Side-chain swaps in a nanobody against a PPC domain

A glutamate on one strand of the target, a PPC domain-containing protein from Bacillota, takes hydrogen bonds from two aromatic side chains of the starting nanobody. All structures and binding outcomes here are computed, not measured.

Target sequence: MKCKKFGGTLVLRVDRGEELIQSIQNACERENVKFGSITGLGAVDHAVVGLYRVAEHRYYSNTFDGEMELTSLVGSVTEMSGRTYLHLHANFATADGQVVGGHLNEAVVSGTGEIFIQIIGGGLGRRADAVTGLNLFDL

Starting nanobody: QVQLVESGGGLVQAGGSLRLSCAASGFTFGIQNMAWYRQAPGKEREWVAAISADGSYTKYADSVKGRFTISRDNAKNTVYLQMNSLKPEDTAVYYCYVYDGEPYWGQGTQVTVSA

Computed backbone of the complex, before any changes:
């Protein structure tokens, strides 16, 4: 993965065979990003996405194999316990034009990943919430 | 509480084999996909292999294809990484990974492959 800062934005090129979330994590740690918004697009051949069912406090995921267009990646970078905390959702278009997506768990690049991290000044933490079972923005 | 405990690491000569195990608890193991990552000295952590919840789908990094096999035993809540034809380049700390609403990592097991 290659990254370069342009003003308040990190621009990432995620290369073939690299995993998207780990690449974003590495870039944020390398550049000491504490708070930001994330967008991106690309091409992948492995994706794991899911849905958190709040009433059950359980996460359900599905694996998708084969070439797919990453049509949208959205998310945030914050801090939790002094560490980079990523929250990412993504949609993938299959060869027949169906779209699969959800809370992004893992995706491996087959072509390229184009990722933009807009750095926001200050910082934002996370707070564990027993009612939902989620790590919420600490606002 | 989600817990992942890796074992089976050690020192091995090039061309040798190791089998890593990851004992999982604190979540519904049979519905979650599992993965192995590794971090070599002075390098960033990288994805190695993934397996679907029912074990029907596996995927490998190009650097390990044909040498490594991921498998799982849902009755024992355990995921495995069989590593054959080991190379010095495979020297790393190996991490078991699950995403269960949050990313969870084991503490890692050291694999050292000597020339």
């Amino acid at each position: 993965m290659k990254c370069k800062k342009f003003g308040g934005t990190l621009v990432l090129r995620v290369d073939r065979g690299e995993e998207l979330i780990q690449s974003i994590q590495n870039a944020c740690e390398r550049e000491n990003v504490k708070f930001g918004s994330i967008t991106g697009l690309g091409a992948v051949d492995h994706a794991v996405v899911g849905l958190y069912r709040v009433a059950e406090h359980r996460y359900y995921s599905n694996t998708f194999d084969g070439e797919m267009e990453l049509t949208s990646l959205v998310g945030s970078v914050t801090e939790m316990s002094g560490r980079t905390y990523l929250h990412l959702h993504a949609n993938f278009a299959t060869a027949d034009g169906q779209v699969v997506g959800g809370h992004l768990n893992e995706a491996v690049v087959s072509g390229t990943g184009e990722i933009f991290i807009q750095i926001i000044g200050g910082g934002l933490g996370r707070r564990a919430d027993a009612v939902t079972g989620l790590n919420l923005f600490d606002l | 509480q989600v817990q992942l405990v890796e074992s089976g690491g050690g020192l091995v000569q090039a061309g040798g084999s190791l089998r890593l195990s990851c004992a999982a608890s604190g979540f519904t193991f049979g519905i979650q996909n599992m993965a192995w990552y590794r971090q070599a000295p002075g390098k960033e952590r990288e994805w190695v292999a993934a397996i679907s919840a029912d074990g029907s789908y596996t995927k490998y990094a190009d650097s390990v294809k044909g040498r490594f096999t991921i498998s799982r035993d849902n009755a024992k809540n355990t995921v495995y990484l069989q590593m054959n034809s080991l190379k010095p380049e495979d020297t790393a700390v190996y991490y078991c990974y699950v995403y269960d609403g949050e990313p969870y990592w084991g503490q890692g097991t050291q694999v050292t492959v000597s020339a």

Numbering runs sequentially along each chain, not by an antibody scheme. The glutamate is target E106, and its partners are binder framework residues Y37 and W47. Every swap is in the binder, and each mutant is compared with its parent, the best design so far.

Problem: Imagine a mutant that differs from the starting design only by T28->D + Q32->L. How would its affinity compare?

Solution: Predicted affinity is higher, and this mutant becomes the parent. In CDR1, D28 turns a hydrogen bond with target R58 into a salt bridge. L32 gives up hydrogen bonds to target S61 and the Y59 backbone, and only grazes those residues. The new charge pair plausibly outweighs that loss, though neither swap is tested alone.

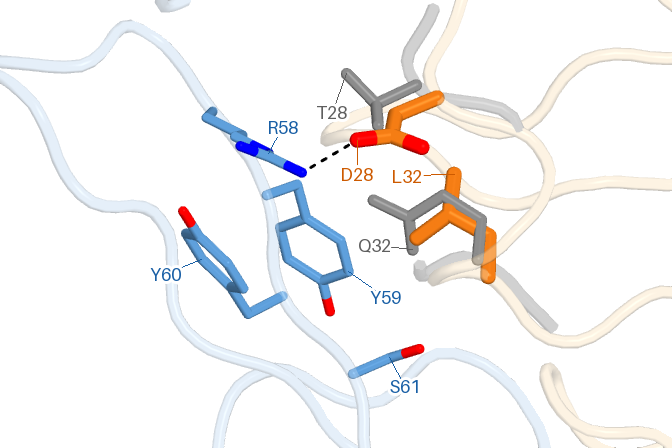
T28->D + Q32->L near target R58, Y59 and S61, with old side chains gray, new ones orange and target residues blue. Dashes in these pictures mark polar contacts in a single prediction; the text goes by what most predictions agree on, which may be fewer bonds.

Problem: Compare T58->I + Y99->H with the parent: which binds more tightly?

Solution: The mutant is predicted to, and both swaps carry forward. Binder position 58, in CDR2, makes no lasting contact before or after. In CDR3, Y99 lies against target Y59, H103 and N105 and hydrogen-bonds to H103, whereas the smaller H99 touches and hydrogen-bonds to N105. Histidine may suit that polar neighbor, but the contacts do not clearly explain the gain.

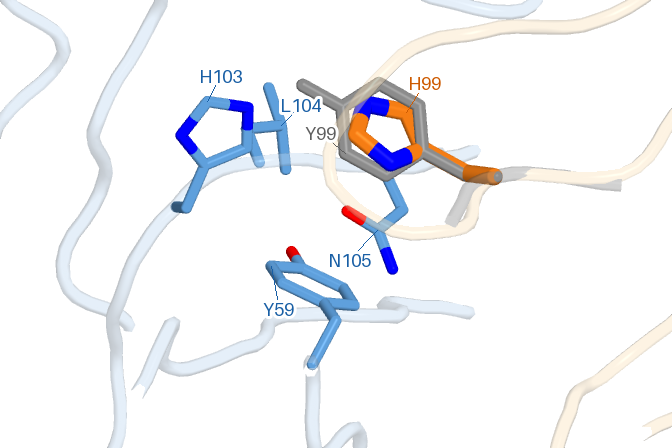
Y99->H beside target Y59, H103 and N105.

Problem: Does Y57->L + Y97->F affect binding?

Solution: It seems to: predicted binding weakens greatly, and the parent stays. Y57, in CDR2, rests on target H46, T63 and D65 and hydrogen-bonds to H46 and D65. Y97, in CDR3, hydrogen-bonds to the target's N105 backbone. The mutant cannot be placed reliably, so blaming the two missing hydroxyls is only an inference.

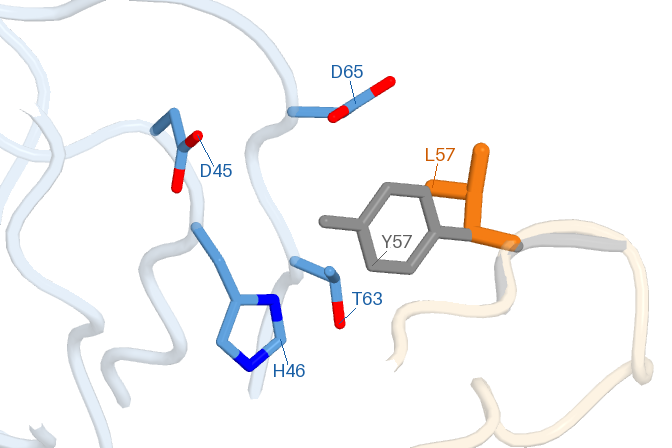
Y57->L overlaid on the parent's pose, near target H46, T63 and D65.

Problem: What is the predicted effect of D28->E + D100->F on binding?

Solution: Negative, and strongly so. The parent's D28 pairs with target R58, while D100, in CDR3, just brushes target Y59. No dependable binding geometry emerges for the mutant. Glutamate preserves the charge at 28, which makes the bulky, uncharged F100 the likelier culprit, though unproven.

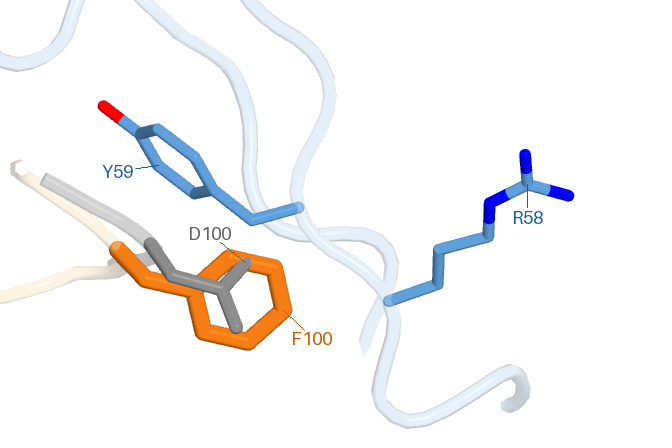
D100->F overlaid on the parent's pose, near target R58 and Y59.

Problem: Is D100->Y + E102->P better, worse or the same for binding?

Solution: Far worse, by prediction, and its position on the target is uncertain. The parent's E102, in CDR3, hydrogen-bonds to target Y85 and N135 and leans on Y85. Proline cannot make those side-chain bonds and restricts the backbone. An aromatic ring replacing binder D100 may also disturb the loop.

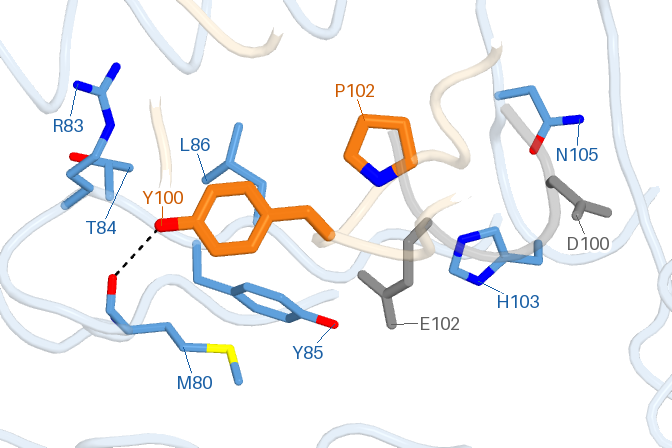
D100->Y + E102->P with target Y85, H103 and N105.

Problem: Does Y57->K + E102->Q reduce binding?

Solution: Yes, predicted binding falls sharply. K57 touches target T63 and hydrogen-bonds to its backbone, but loses the tyrosine's contacts with H46 and D65. Q102 keeps the bond to target N135 and lets go of Y85. A new hydrogen bond from binder H99 to target H103 apparently cannot make up for these losses.

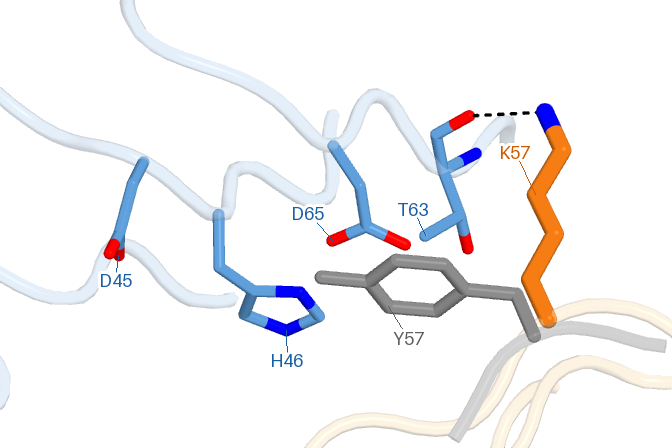
Y57->K near target H46, T63 and D65.

Problem: Suppose the parent acquires only S52->H + E102->N. How would its affinity compare?

Solution: Expected affinity is lower. In CDR2, H52 sits against target T63, which the serine hardly reaches. N102 keeps hydrogen bonds to target Y85 and N135 but no longer packs against Y85. Glutamate's length or charge may therefore matter, although the larger H52 could share the blame.

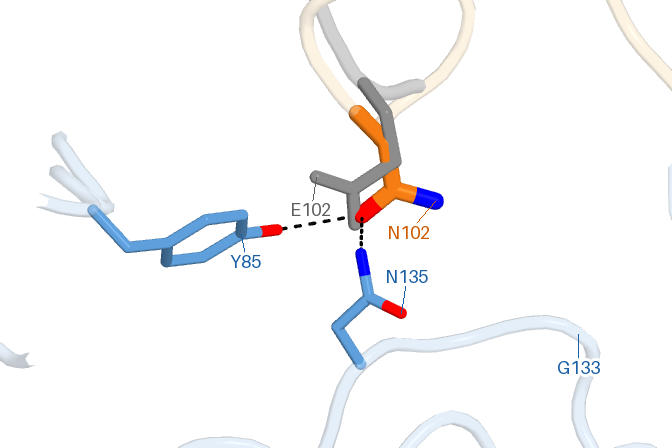
E102->N beside target Y85 and N135.

Problem: Which binds more tightly, A53->P + Y97->K or the parent?

Solution: The mutant, as modelled, and it becomes the new parent. K97 preserves the hydrogen bond to the target's N105 backbone and adds a salt bridge to E106, while binder W47 stops packing against that glutamate. P53, in CDR2, gains only a glancing contact with target T63. The added charge pair is the likelier benefit, though proline might help by stiffening its loop.

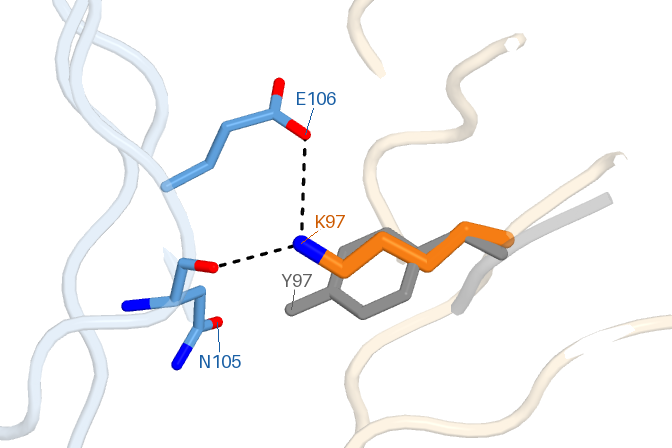
Y97->K beside target N105 and E106.

Problem: Tell me whether L32->Q + K97->Y affects binding.

Solution: It appears to: computed binding is much weaker. Q32 regains its hydrogen bonds to target S61 and the Y59 backbone, but Y97 forfeits the salt bridge to target E106. Binder H99 picks up target Y59 and H103, while binder G101 loses its backbone bond to H103 and binder K59 its packing against target D45. The restored hydrogen bonds seem a poor trade for the charge pair.

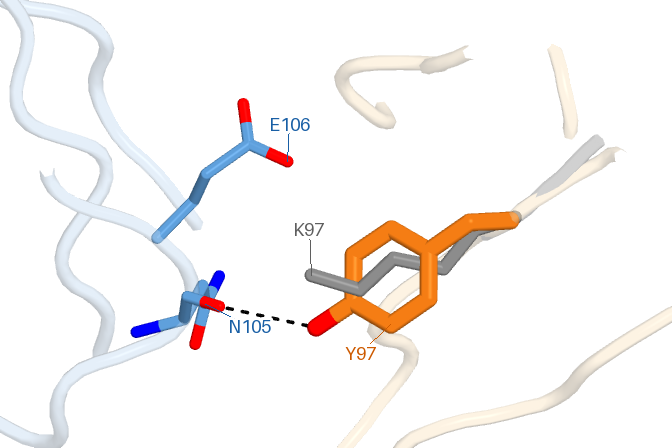
K97->Y beside target N105 and E106.

Problem: What is the effect of I31->F + A35->I on binding, in brief?

Solution: Strongly negative in the prediction. Both sit in CDR1. F31 remains on the fringe, near target R58 and S61, while I35 presses on target E106, which alanine only skims. Binder K59 trades packing against target D45 for V108, binder R45 loses its hydrogen bond to target Q22, and binder S52 eases off target T63. Extra bulk may be shifting the whole interface.

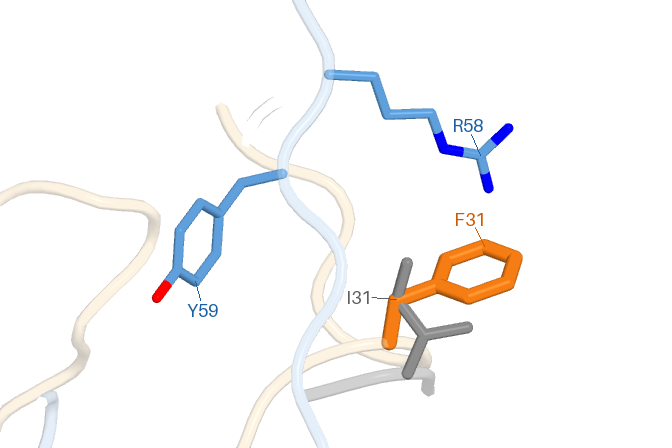
I31->F near target R58 and Y59.

Problem: Is A35->K + K59->H better than the parent, worse or the same?

Solution: Much worse in predicted binding. K35 forms a salt bridge with target E106, but binder Y37 loses its hydrogen bond there, and binder K97 its bond to the target's N105 backbone. In CDR2, H59 still touches target H46 but lacks the lysine's salt bridge to target D45. A new charge pair seems of little use when established contacts go.

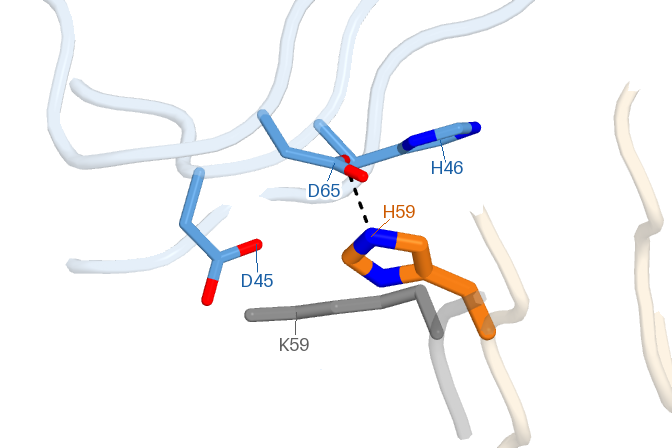
K59->H near target D45, H46 and D65.

Problem: Does K97->Y + G101->P reduce binding?

Solution: Yes, the predicted drop is large. P101, in CDR3, keeps the backbone bond to target H103 and nestles against target Y52, Y59 and L134. Binder Y57 and H99 also gain hydrogen bonds. Yet the salt bridge to target E106 is gone, which may outweigh all this, and proline may also strain the loop.

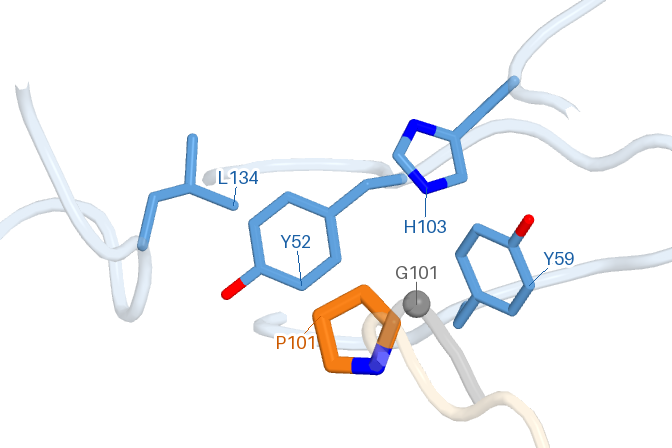
G101->P among target Y52, Y59, H103 and L134.

Problem: Picture the parent with K97->Y + E102->Q. How would its affinity compare?

Solution: Predicted affinity is far lower, with no trustworthy model of the complex. The swaps remove one charge that pairs with target E106 and another that faces target Y85 and N135, plausibly loosening two CDR3 anchors at once.

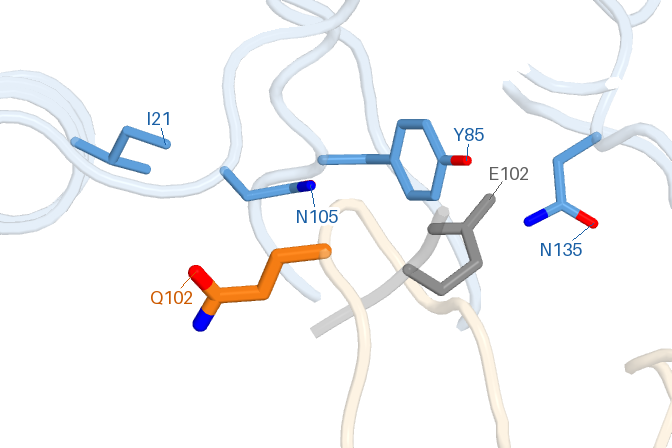
E102->Q with target Y85, N105 and N135.

Problem: Between A35->E + D100->L and the parent, which binds more tightly?

Solution: The parent, by a wide predicted margin. Its A35 and D100 make only faint contact with target E106 and Y59, respectively, and the mutant's placement is unresolved. E35 could crowd and repel the target glutamate, while leucine may remove an aspartate that supports the shape of CDR3.

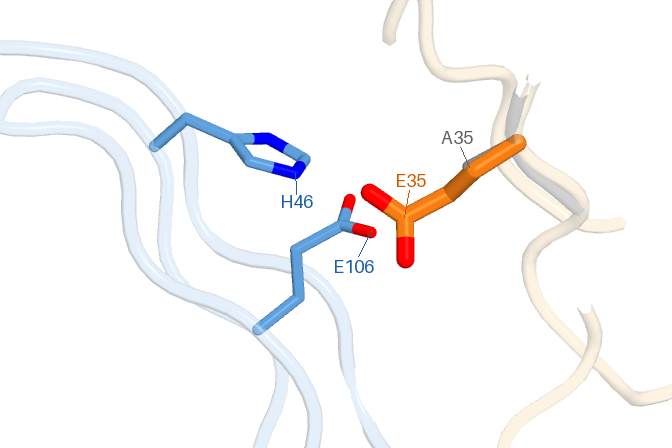
A35->E overlaid on the parent's pose, near target H46 and E106.

Problem: Does S52->V + Y57->F make a difference to binding?

Solution: It seems to: modelled binding weakens, and the parent stays. V52 rests on target T63 as serine does, while F57 keeps target D65 but loses T63. Binder K59 gains contact with target V108. Each swap removes a hydroxyl, which may suit this polar patch poorly.

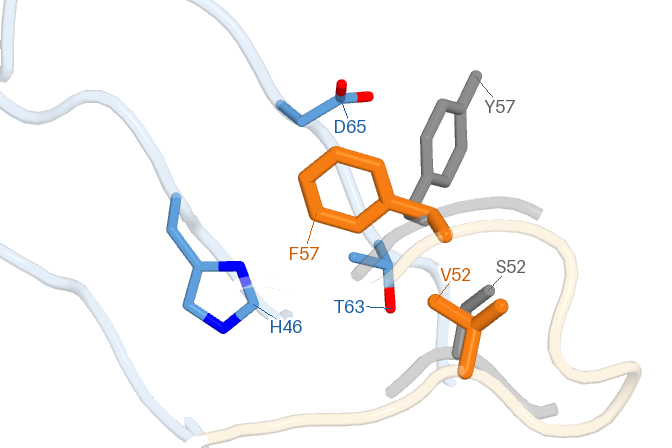
S52->V + Y57->F near target H46, T63 and D65.

The best design overall carries T28->D + Q32->L + A53->P + T58->I + Y97->K + Y99->H. It is predicted to bind far better than the start, with a confidently modelled interface.

Final nanobody: QVQLVESGGGLVQAGGSLRLSCAASGFDFGILNMAWYRQAPGKEREWVAAISPDGSYIKYADSVKGRFTISRDNAKNTVYLQMNSLKPEDTAVYYCKVHDGEPYWGQGTQVTVSA

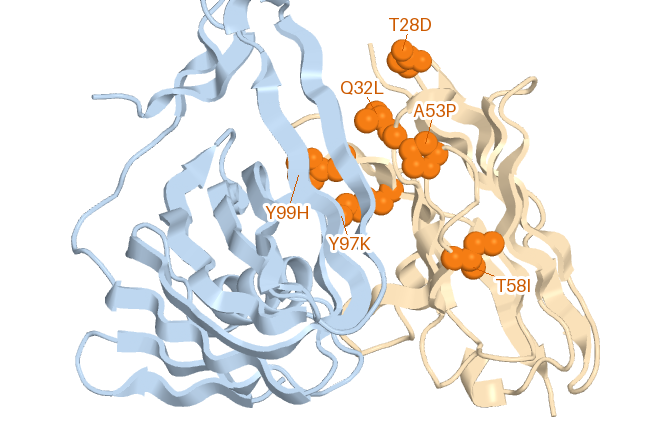
The final complex, target pale blue and binder pale orange, with side chains that differ from the start as orange spheres.

The predictions favor a binder that matches this target's charges: D28 for target R58, E44 for target R30, K59 for target D45 and K97 for target E106. Around these, binder Y37 and W47 hydrogen-bond to target E106, binder R45 to target Q22, and binder N33 to target T63. They also favor tyrosine at 57 against target T63 and D65, histidine at 99 beside target N105, and glutamate at 102 reaching target Y85 and N135.

Because the swaps come in pairs, each preference is an inference. The predictions argue against enlarging binder A35, putting hydrophobic or aromatic side chains in place of D100, and giving up Y57, K97 or E102, even for extra contacts elsewhere.